User: The target is Killer protein: MIKSIKHKGLKKLFDSGGKNTRGINPDHEDKLRDQLAALDSATDIADMDLPGWRLHPLKGKDKGRHAIWVSGNWRMTFEFENGDAYVVDYEDYH

The starting nanobody, numbered sequentially, is: ELQLVESGGGLVQAGGSLTVSCAASGSDFVIVIMGWSRQAPGKERELVAEISYFGRAIYADTVKGRFTISRDNAKNTLYLQMNSLKPEDTAMYYCAAILADDTNESGFSYWGQGTQVTVSG

Modelled complex:
Amino acid sequence: MIKSIKHKGLKKLFDSGGKNTRGINPDHEDKLRDQLAALDSATDIADMDLPGWRLHPLKGKDKGRHAIWVSGNWRMTFEFENGDAYVVDYEDYH
Amino acid sequence: ELQLVESGGGLVQAGGSLTVSCAASGSDFVIVIMGWSRQAPGKERELVAEISYFGRAIYADTVKGRFTISRDNAKNTLYLQMNSLKPEDTAMYYCAAILADDTNESGFSYWGQGTQVTVSG
């Protein structure tokens, strides 16, 4: 289950059941909905290993987090522990 | 800069087995997808297999059940175990990769020089 979301627009999208898209790039809405739904239902990190999502661990200051690809430079990032997701973010990866 | 170097190619008889490998080197990278493609003379390059960081593999129909892709993330090394080889498997085999910071919407961004596999008989 998703336990916390850092990004304001992403939190609005999640809390509204996918209806409130303020603060979300219109081109990413459908993919972010799919990714949030998958993350909320995931019980193991491998459940996020879907075609085209490029699931991988982060390193350095972000060690302990994972990323999946949204589009271009954009990623959804999160910590994942015991079936729960924390500090879910939507970032420009650079 | 990421560099991919294939090895293990050679001549093998039909029905035989061969393992090819690919070593990735460079500074400060995470490879999210690794794969093998092949190109026979006069033909277009075709995907053989690819594998995600967490081990999810996809195979071309022509090699399913005969080839096994695997990777060692600690060594940044990719493997292709080829069994029940046929003359049709004769090709240059290329290692390919997508990096974590890659922005490309489709296809592999990094390629090795290839290793030749020749199946006789």
């Amino acid at each position: 289950m998703i336990k916390s979301i850092k990004h304001k627009g992403l939190k609005k999208l999640f809390d509204s059941g996918g209806k409130n898209t303020r603060g979300i790039n219109p081109d990413h809405e459908d993919k972010l909905r799919d990714q949030l739904a998958a993350l909320d239902s995931a019980t193991d990190i491998a459940d996020m290993d879907l075609p085209g999502w490029r699931l991988h661990p982060l390193k350095g200051k972000d060690k302990g987090r994972h990323a999946i690809w949204v589009s271009g430079n954009w990623r959804m990032t999160f910590e994942f522990e015991n079936g729960d997701a924390y500090v879910v973010d939507y970032e420009d990866y650079h | 800069e990421l560099q991919l170097v294939e090895s293990g190619g050679g001549l093998v008889q039909a029905g035989g087995s061969l393992t090819v490998s690919c070593a990735a080197s460079g500074s400060d990278f995470v490879i999210v997808i690794m794969g093998w493609s092949r190109q026979a003379p006069g033909k277009e390059r075709e995907l053989v297999a690819e594998i995600s960081y967490f081990g999810r593999a996809i195979y071309a129909d022509t090699v399913k059940g005969r080839f096994t892709i695997s990777r060692d993330n600690a060594k940044n090394t990719l493997y292709l175990q080829m069994n029940s080889l046929k003359p049709e498997d004769t090709a240059m085999y290329y290692c390919a990769a997508i990096l974590a910071d890659d922005t490309n919407e489709s296809g592999f961004s990094y390629w090795g020089q290839g290793t030749q596999v020749t199946v006789s008989g």

Reply: All structures and binding outcomes here are computed predictions, not laboratory measurements.

User: Where does the binder variant with I33->D, T103->P and S106->G stand against its parent, the starting design?

Reply: Level in predicted binding, so the parent stays. Binder D33 and G106 graze target R54, where their predecessors make no steady contact. P103 keeps the threonine's packing on target G72 but loses N73.

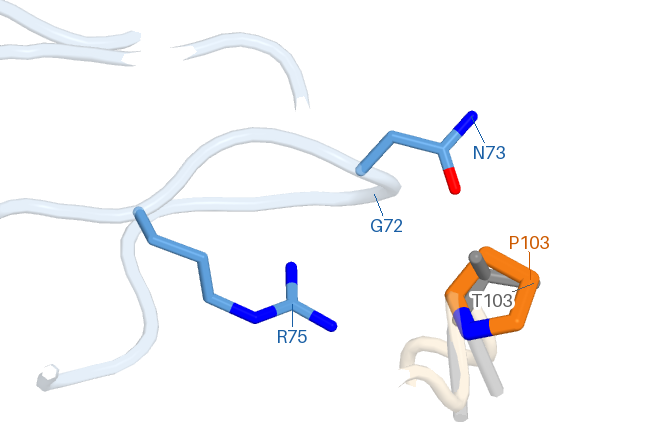
T103->P by target G72, N73 and R75, with the old side chain gray, the new one orange and target residues blue. The close-ups each come from a single predicted structure, whose polar contacts are dashed; the discussion ignores those that don't recur across predictions.

User: Does it bind better with F29->E and F54->A?

Reply: No, it is predicted to bind about the same, and neither is kept. Binder position 29 loses a faint touch on target K59. Alanine at 54 trades the ring's packing on target I45, L55, P57 and H66 for D49 alone.

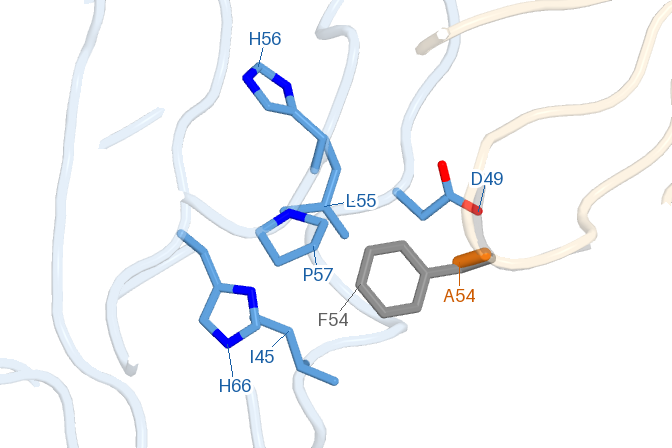
F54->A among target I45, D49, L55, P57 and H66.

User: Would V32->N, R56->H and A100->H be worth adopting?

Reply: No, predicted binding declines sharply, and the binder cannot be placed reliably. In the parent, V32 and A100 rest on target H56, while R56 forms a salt bridge with target D49. Polarity, crowding or lost charge could each be responsible.

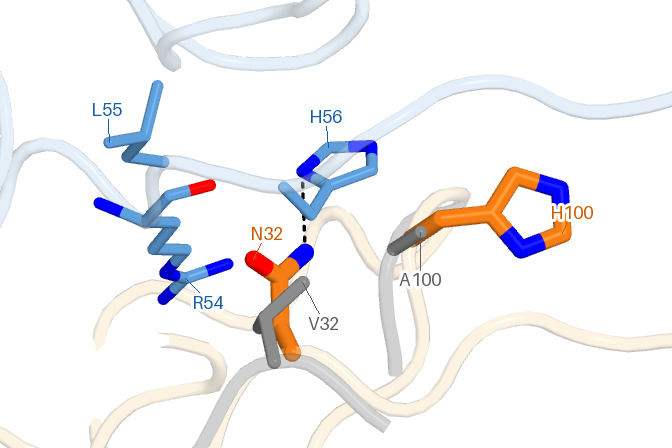
V32->N and A100->H by target R54, L55 and H56.

User: Are F29->W, F54->Y and T103->Q tolerated without loss of affinity?

Reply: Yes, with predicted affinity about unchanged, so the parent stays. Binder W29 brushes target Y93 instead of K59. Y54 keeps target L55 and P57, loses I45 and hydrogen-bonds to H66, while Q103 adds a hydrogen bond to target N73.

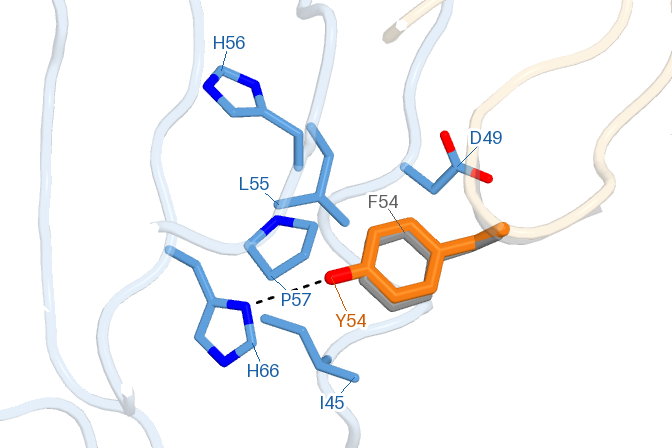
F54->Y among target I45, L55, P57 and H66.

User: S52->Y with R56->F: keep or toss?

Reply: Toss; predicted binding is far worse, with no dependable binding geometry. Parent S52 and R56 both hydrogen-bond to target D49, and bulky, uncharged rings probably suit that carboxylate poorly.

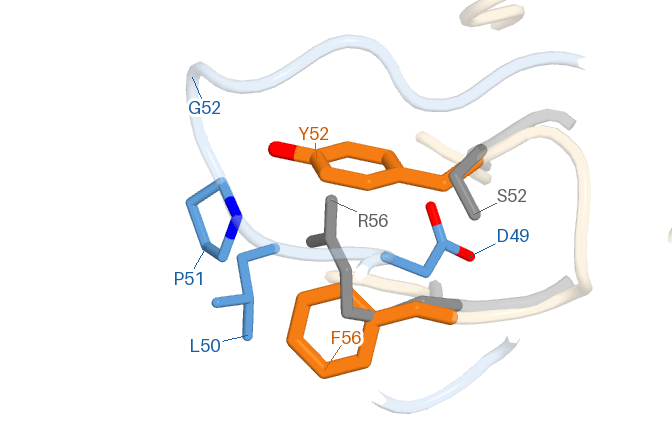
R56->F and S52->Y by target D49, L50 and P51.

User: Where does F54->A with S106->A stand?

Reply: Behind the parent in predicted binding. Binder position 106 has no steady contact either way, while A54 again gives up target I45, L55, P57 and H66. Lost hydrophobic packing is the likelier cause, perhaps offset earlier by the accompanying mutation.

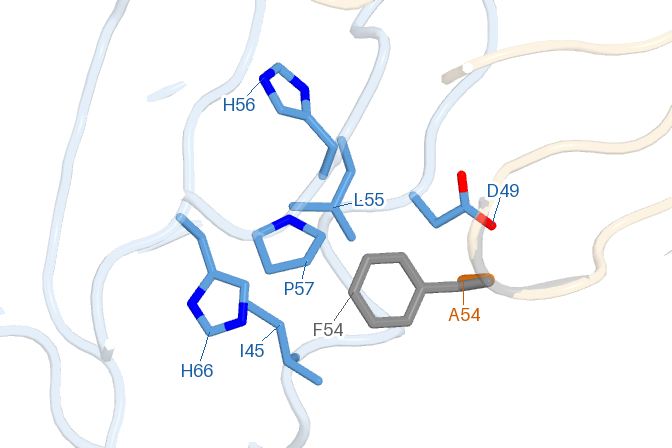
F54->A beside target I45, D49, L55, P57 and H66.

User: Does it bind better with E105->L?

Reply: No, it is predicted to bind worse. Leucine still lies against target W69 but cannot make the glutamate's hydrogen bonds to target S71 and the G72 backbone. In this parent, it seems to offer nothing in exchange.

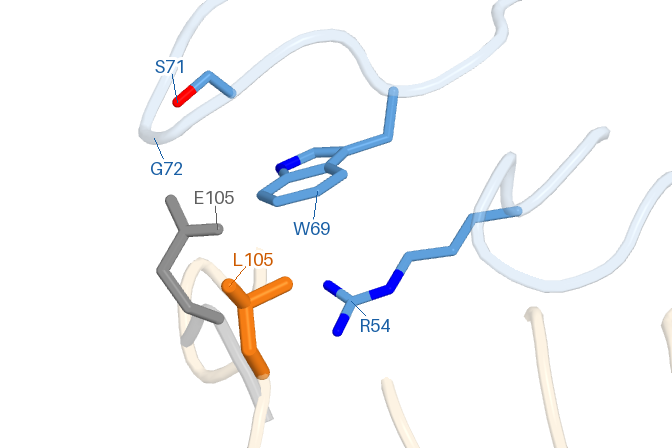
E105->L by target W69, S71 and G72.

User: Would F29->E alone be worth adopting?

Reply: Yes, predicted binding improves, and this becomes the parent. Old and new side chains only graze target K59, so contacts don't explain the gain. An acid near that lysine may be electrostatically favorable.

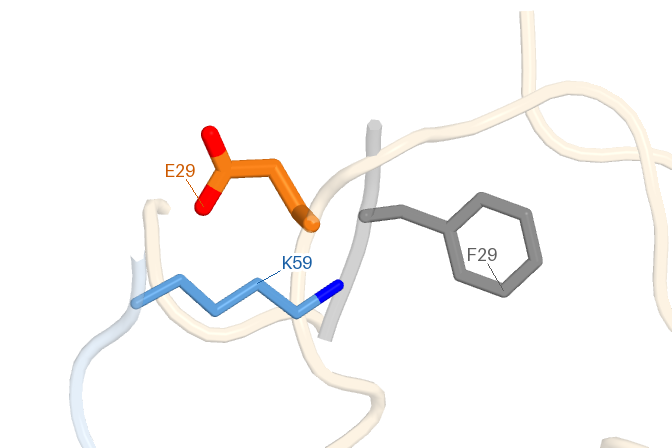
F29->E beside target K59.

User: Are R56->Y, I98->Y and E105->T tolerated?

Reply: No, much of the predicted affinity is lost. Binder Y56 keeps target P51 but loses the salt bridge and hydrogen bond to D49. Y98 still meets target R54, and T105 keeps target W69 but not S71. Backbone hydrogen bonds from binder A100 to target R75 and binder D102 to target R54 also vanish, so no single cause stands out.

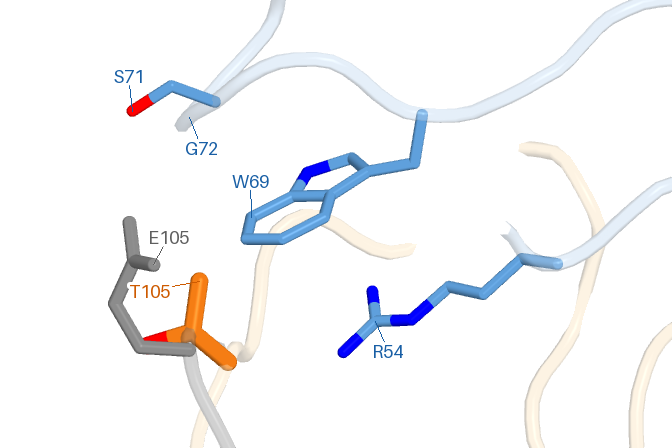
E105->T by target R54, W69 and S71.

User: E105->L with S106->G: keep or toss?

Reply: Toss; modelled binding worsens. Binder L105 again holds target W69 without the hydrogen bond to S71, and G106 loses a light touch on target R54. Glycine apparently does not rescue the leucine.

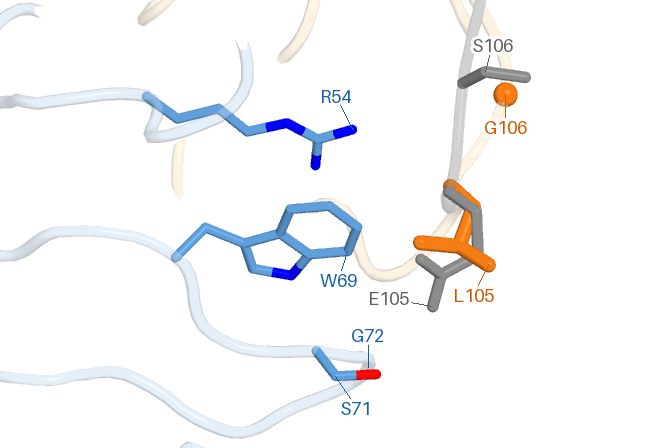
E105->L and S106->G by target R54, W69 and S71.

User: Where does the variant with V30->W, I98->D and D102->Q stand?

Reply: Far behind the parent in predicted binding. Binder W30 extends from target K59 to H56 and P57, hydrogen-bonding to the latter's backbone, and Q102 preserves the backbone bonds to target R54 and R75. D98 loses most of the isoleucine's packing on target R54, a plausible cost that is not isolated here.

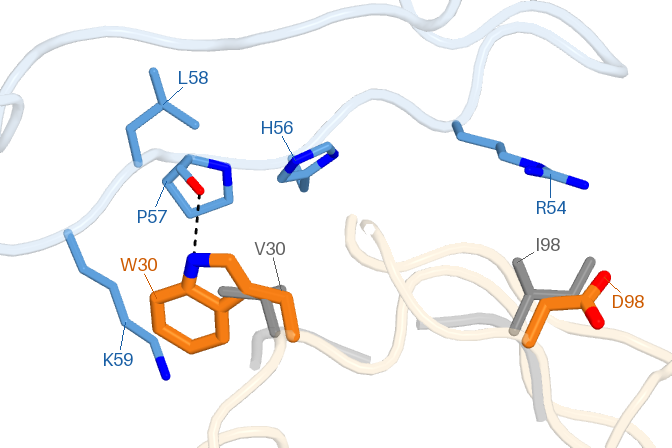
V30->W and I98->D by target R54, H56, P57 and K59.

User: Does it bind better with V32->T and F54->W?

Reply: No, worse by prediction. Binder T32 still sits against target R54 and H56, and W54 adds target I45, but binder D102 loses its backbone bond to target R54. Polarity at 32 or bulk at 54 may disturb the fit.

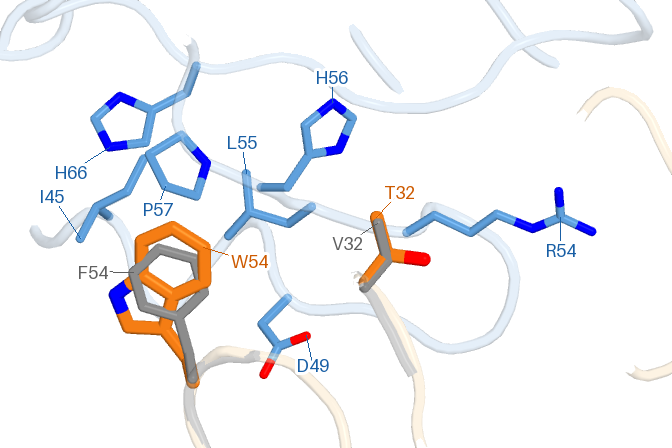
F54->W and V32->T by target I45, R54, H56 and P57.

User: Would E105->P be worth adopting?

Reply: Not especially; predicted binding barely changes, and the parent stays. Proline only skims target R54 and W69 and loses the hydrogen bond to S71. That bond therefore seems dispensable, and its loss cannot fully explain the leucine results.

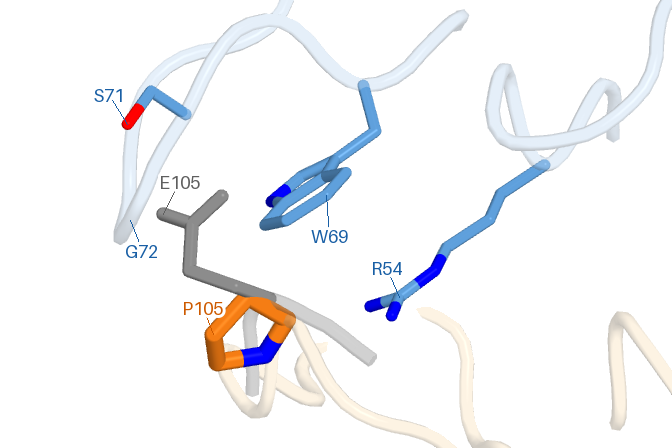
E105->P by target R54, W69 and S71.

User: Are F54->L, T103->P and E105->L tolerated together?

Reply: Yes, and predicted affinity even improves, making this the parent. Binder L54 keeps target L55 and exchanges H56, P57 and H66 for A46 and D49. In CDR3, P103 makes a backbone-to-backbone hydrogen bond with target N73. L105 now nestles against target R54, W69 and R75, its backbone bonding to R54.

Target R54 also changes partners, leaving binder I98, D102 and N104 for packing with I33 and a salt bridge with E50. The loop appears to settle differently, which may be why leucine now fits.

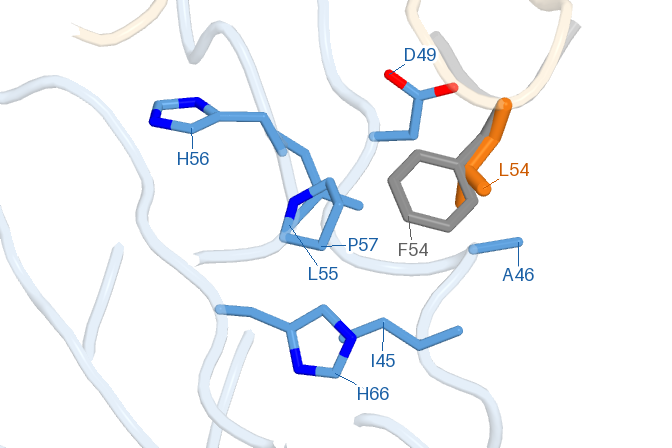
F54->L among target A46, D49, L55, P57 and H66.

User: S52->Y, R56->N and N104->S: keep or toss?

Reply: Toss; computed binding worsens greatly. Binder Y52 leans on target D49 and P51 without the serine's hydrogen bond. N56 hydrogen-bonds to target D49 but cannot form a salt bridge, and S104 stays peripheral. Binder E50 and S106 also lose their bonds to target R54. As in every variant replacing binder R56, lost positive charge is a suspect.

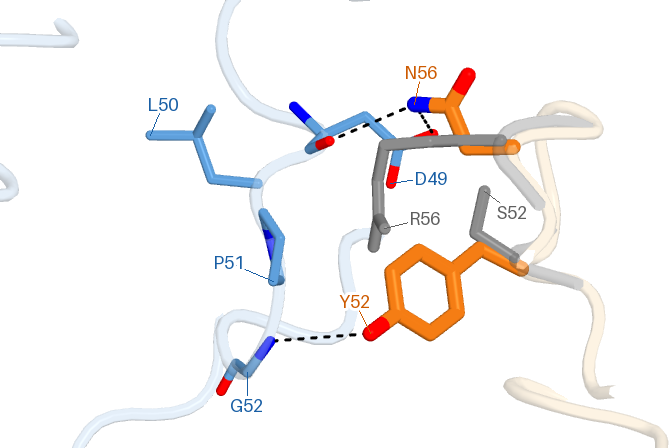
R56->N and S52->Y by target D49, L50 and P51.

User: Where does V30->N with V32->D stand?

Reply: Far behind in predicted binding, with no trustworthy placement. The parent's CDR1 valines cover target P57, R54 and H56, and burying polar groups there probably costs too much lost hydration.

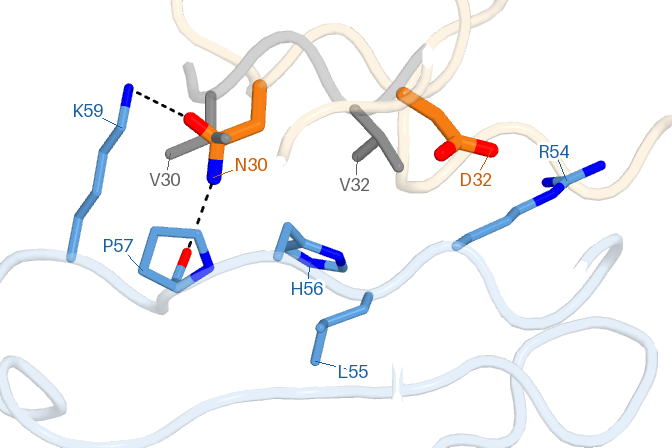
V30->N and V32->D by target R54, H56 and P57.

User: Does it bind better with P103->S?

Reply: No, it is expected to bind worse. Serine rests on target G72 and loses the backbone bond to N73. Target R54 returns from binder I33 and E50 to I98, D102 and N104, suggesting that the rigid proline helps hold the newer arrangement.

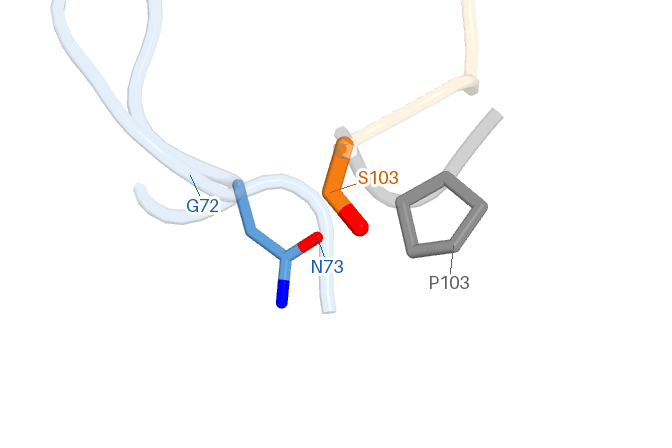
P103->S by target G72 and N73.

User: Would I33->D with N104->D be worth adopting?

Reply: Yes, predicted binding improves, and both are kept. Binder D33 retains packing on target R54 and adds a salt bridge, while binder I98 regains contact with that arginine. Position 104 still only brushes target W69 and G72, so D33 is the likelier contributor, though it is not isolated. Earlier, D33 merely grazed the arginine, so its value probably depends on the surrounding loops.

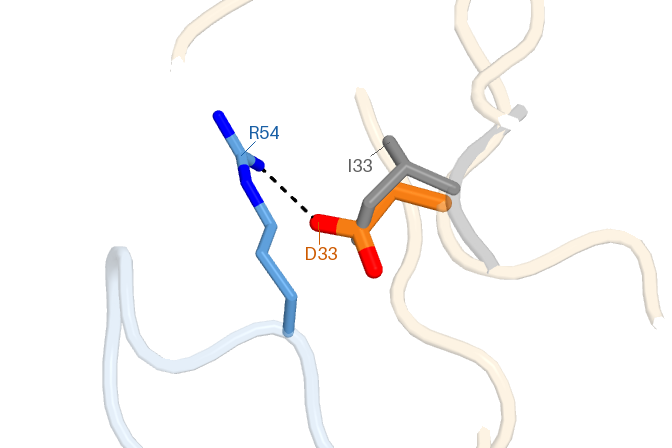
I33->D beside target R54.

User: Which design is best overall?

Reply: The one carrying F29->E, I33->D, F54->L, T103->P, N104->D and E105->L, predicted to bind far better than the start: ELQLVESGGGLVQAGGSLTVSCAASGSDEVIVDMGWSRQAPGKERELVAEISYLGRAIYADTVKGRFTISRDNAKNTLYLQMNSLKPEDTAMYYCAAILADDPDLSGFSYWGQGTQVTVSG

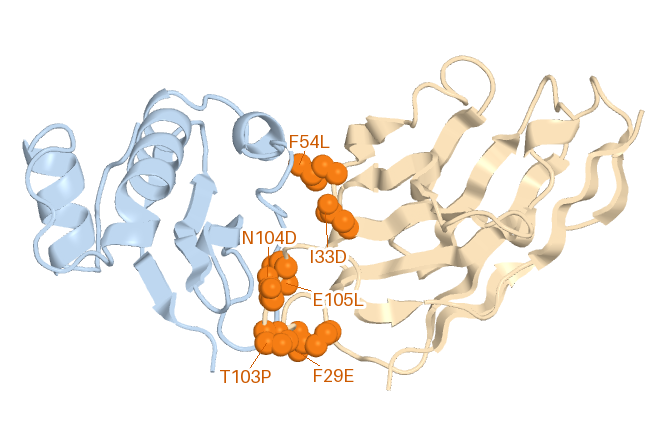
The final complex, with the target pale blue, the binder pale orange and side chains that differ from the start as orange spheres.

User: What does this target want from a binder?

Reply: The predictions favor complementary charges surrounded by nonpolar packing. Target R54 takes acids at binder 33 and 50, flanked by hydrophobic V32, I98 and L105. Target D49 takes a small hydrogen-bond donor at binder 52 and arginine at 56. Binder V30 and A100 cover target P57 and H56, and a hydrophobic residue such as leucine at 54 meets target I45, A46 and L55. Proline at binder 103 appears to support CDR3's backbone bonding, and leucine at 105 is favored only in designs that also carry P103 and L54.

They disfavor variants that replace binder R56, put tyrosine at 52, make 32 polar or put an acid at 98, although those mutations always come with others, leaving their individual costs uncertain.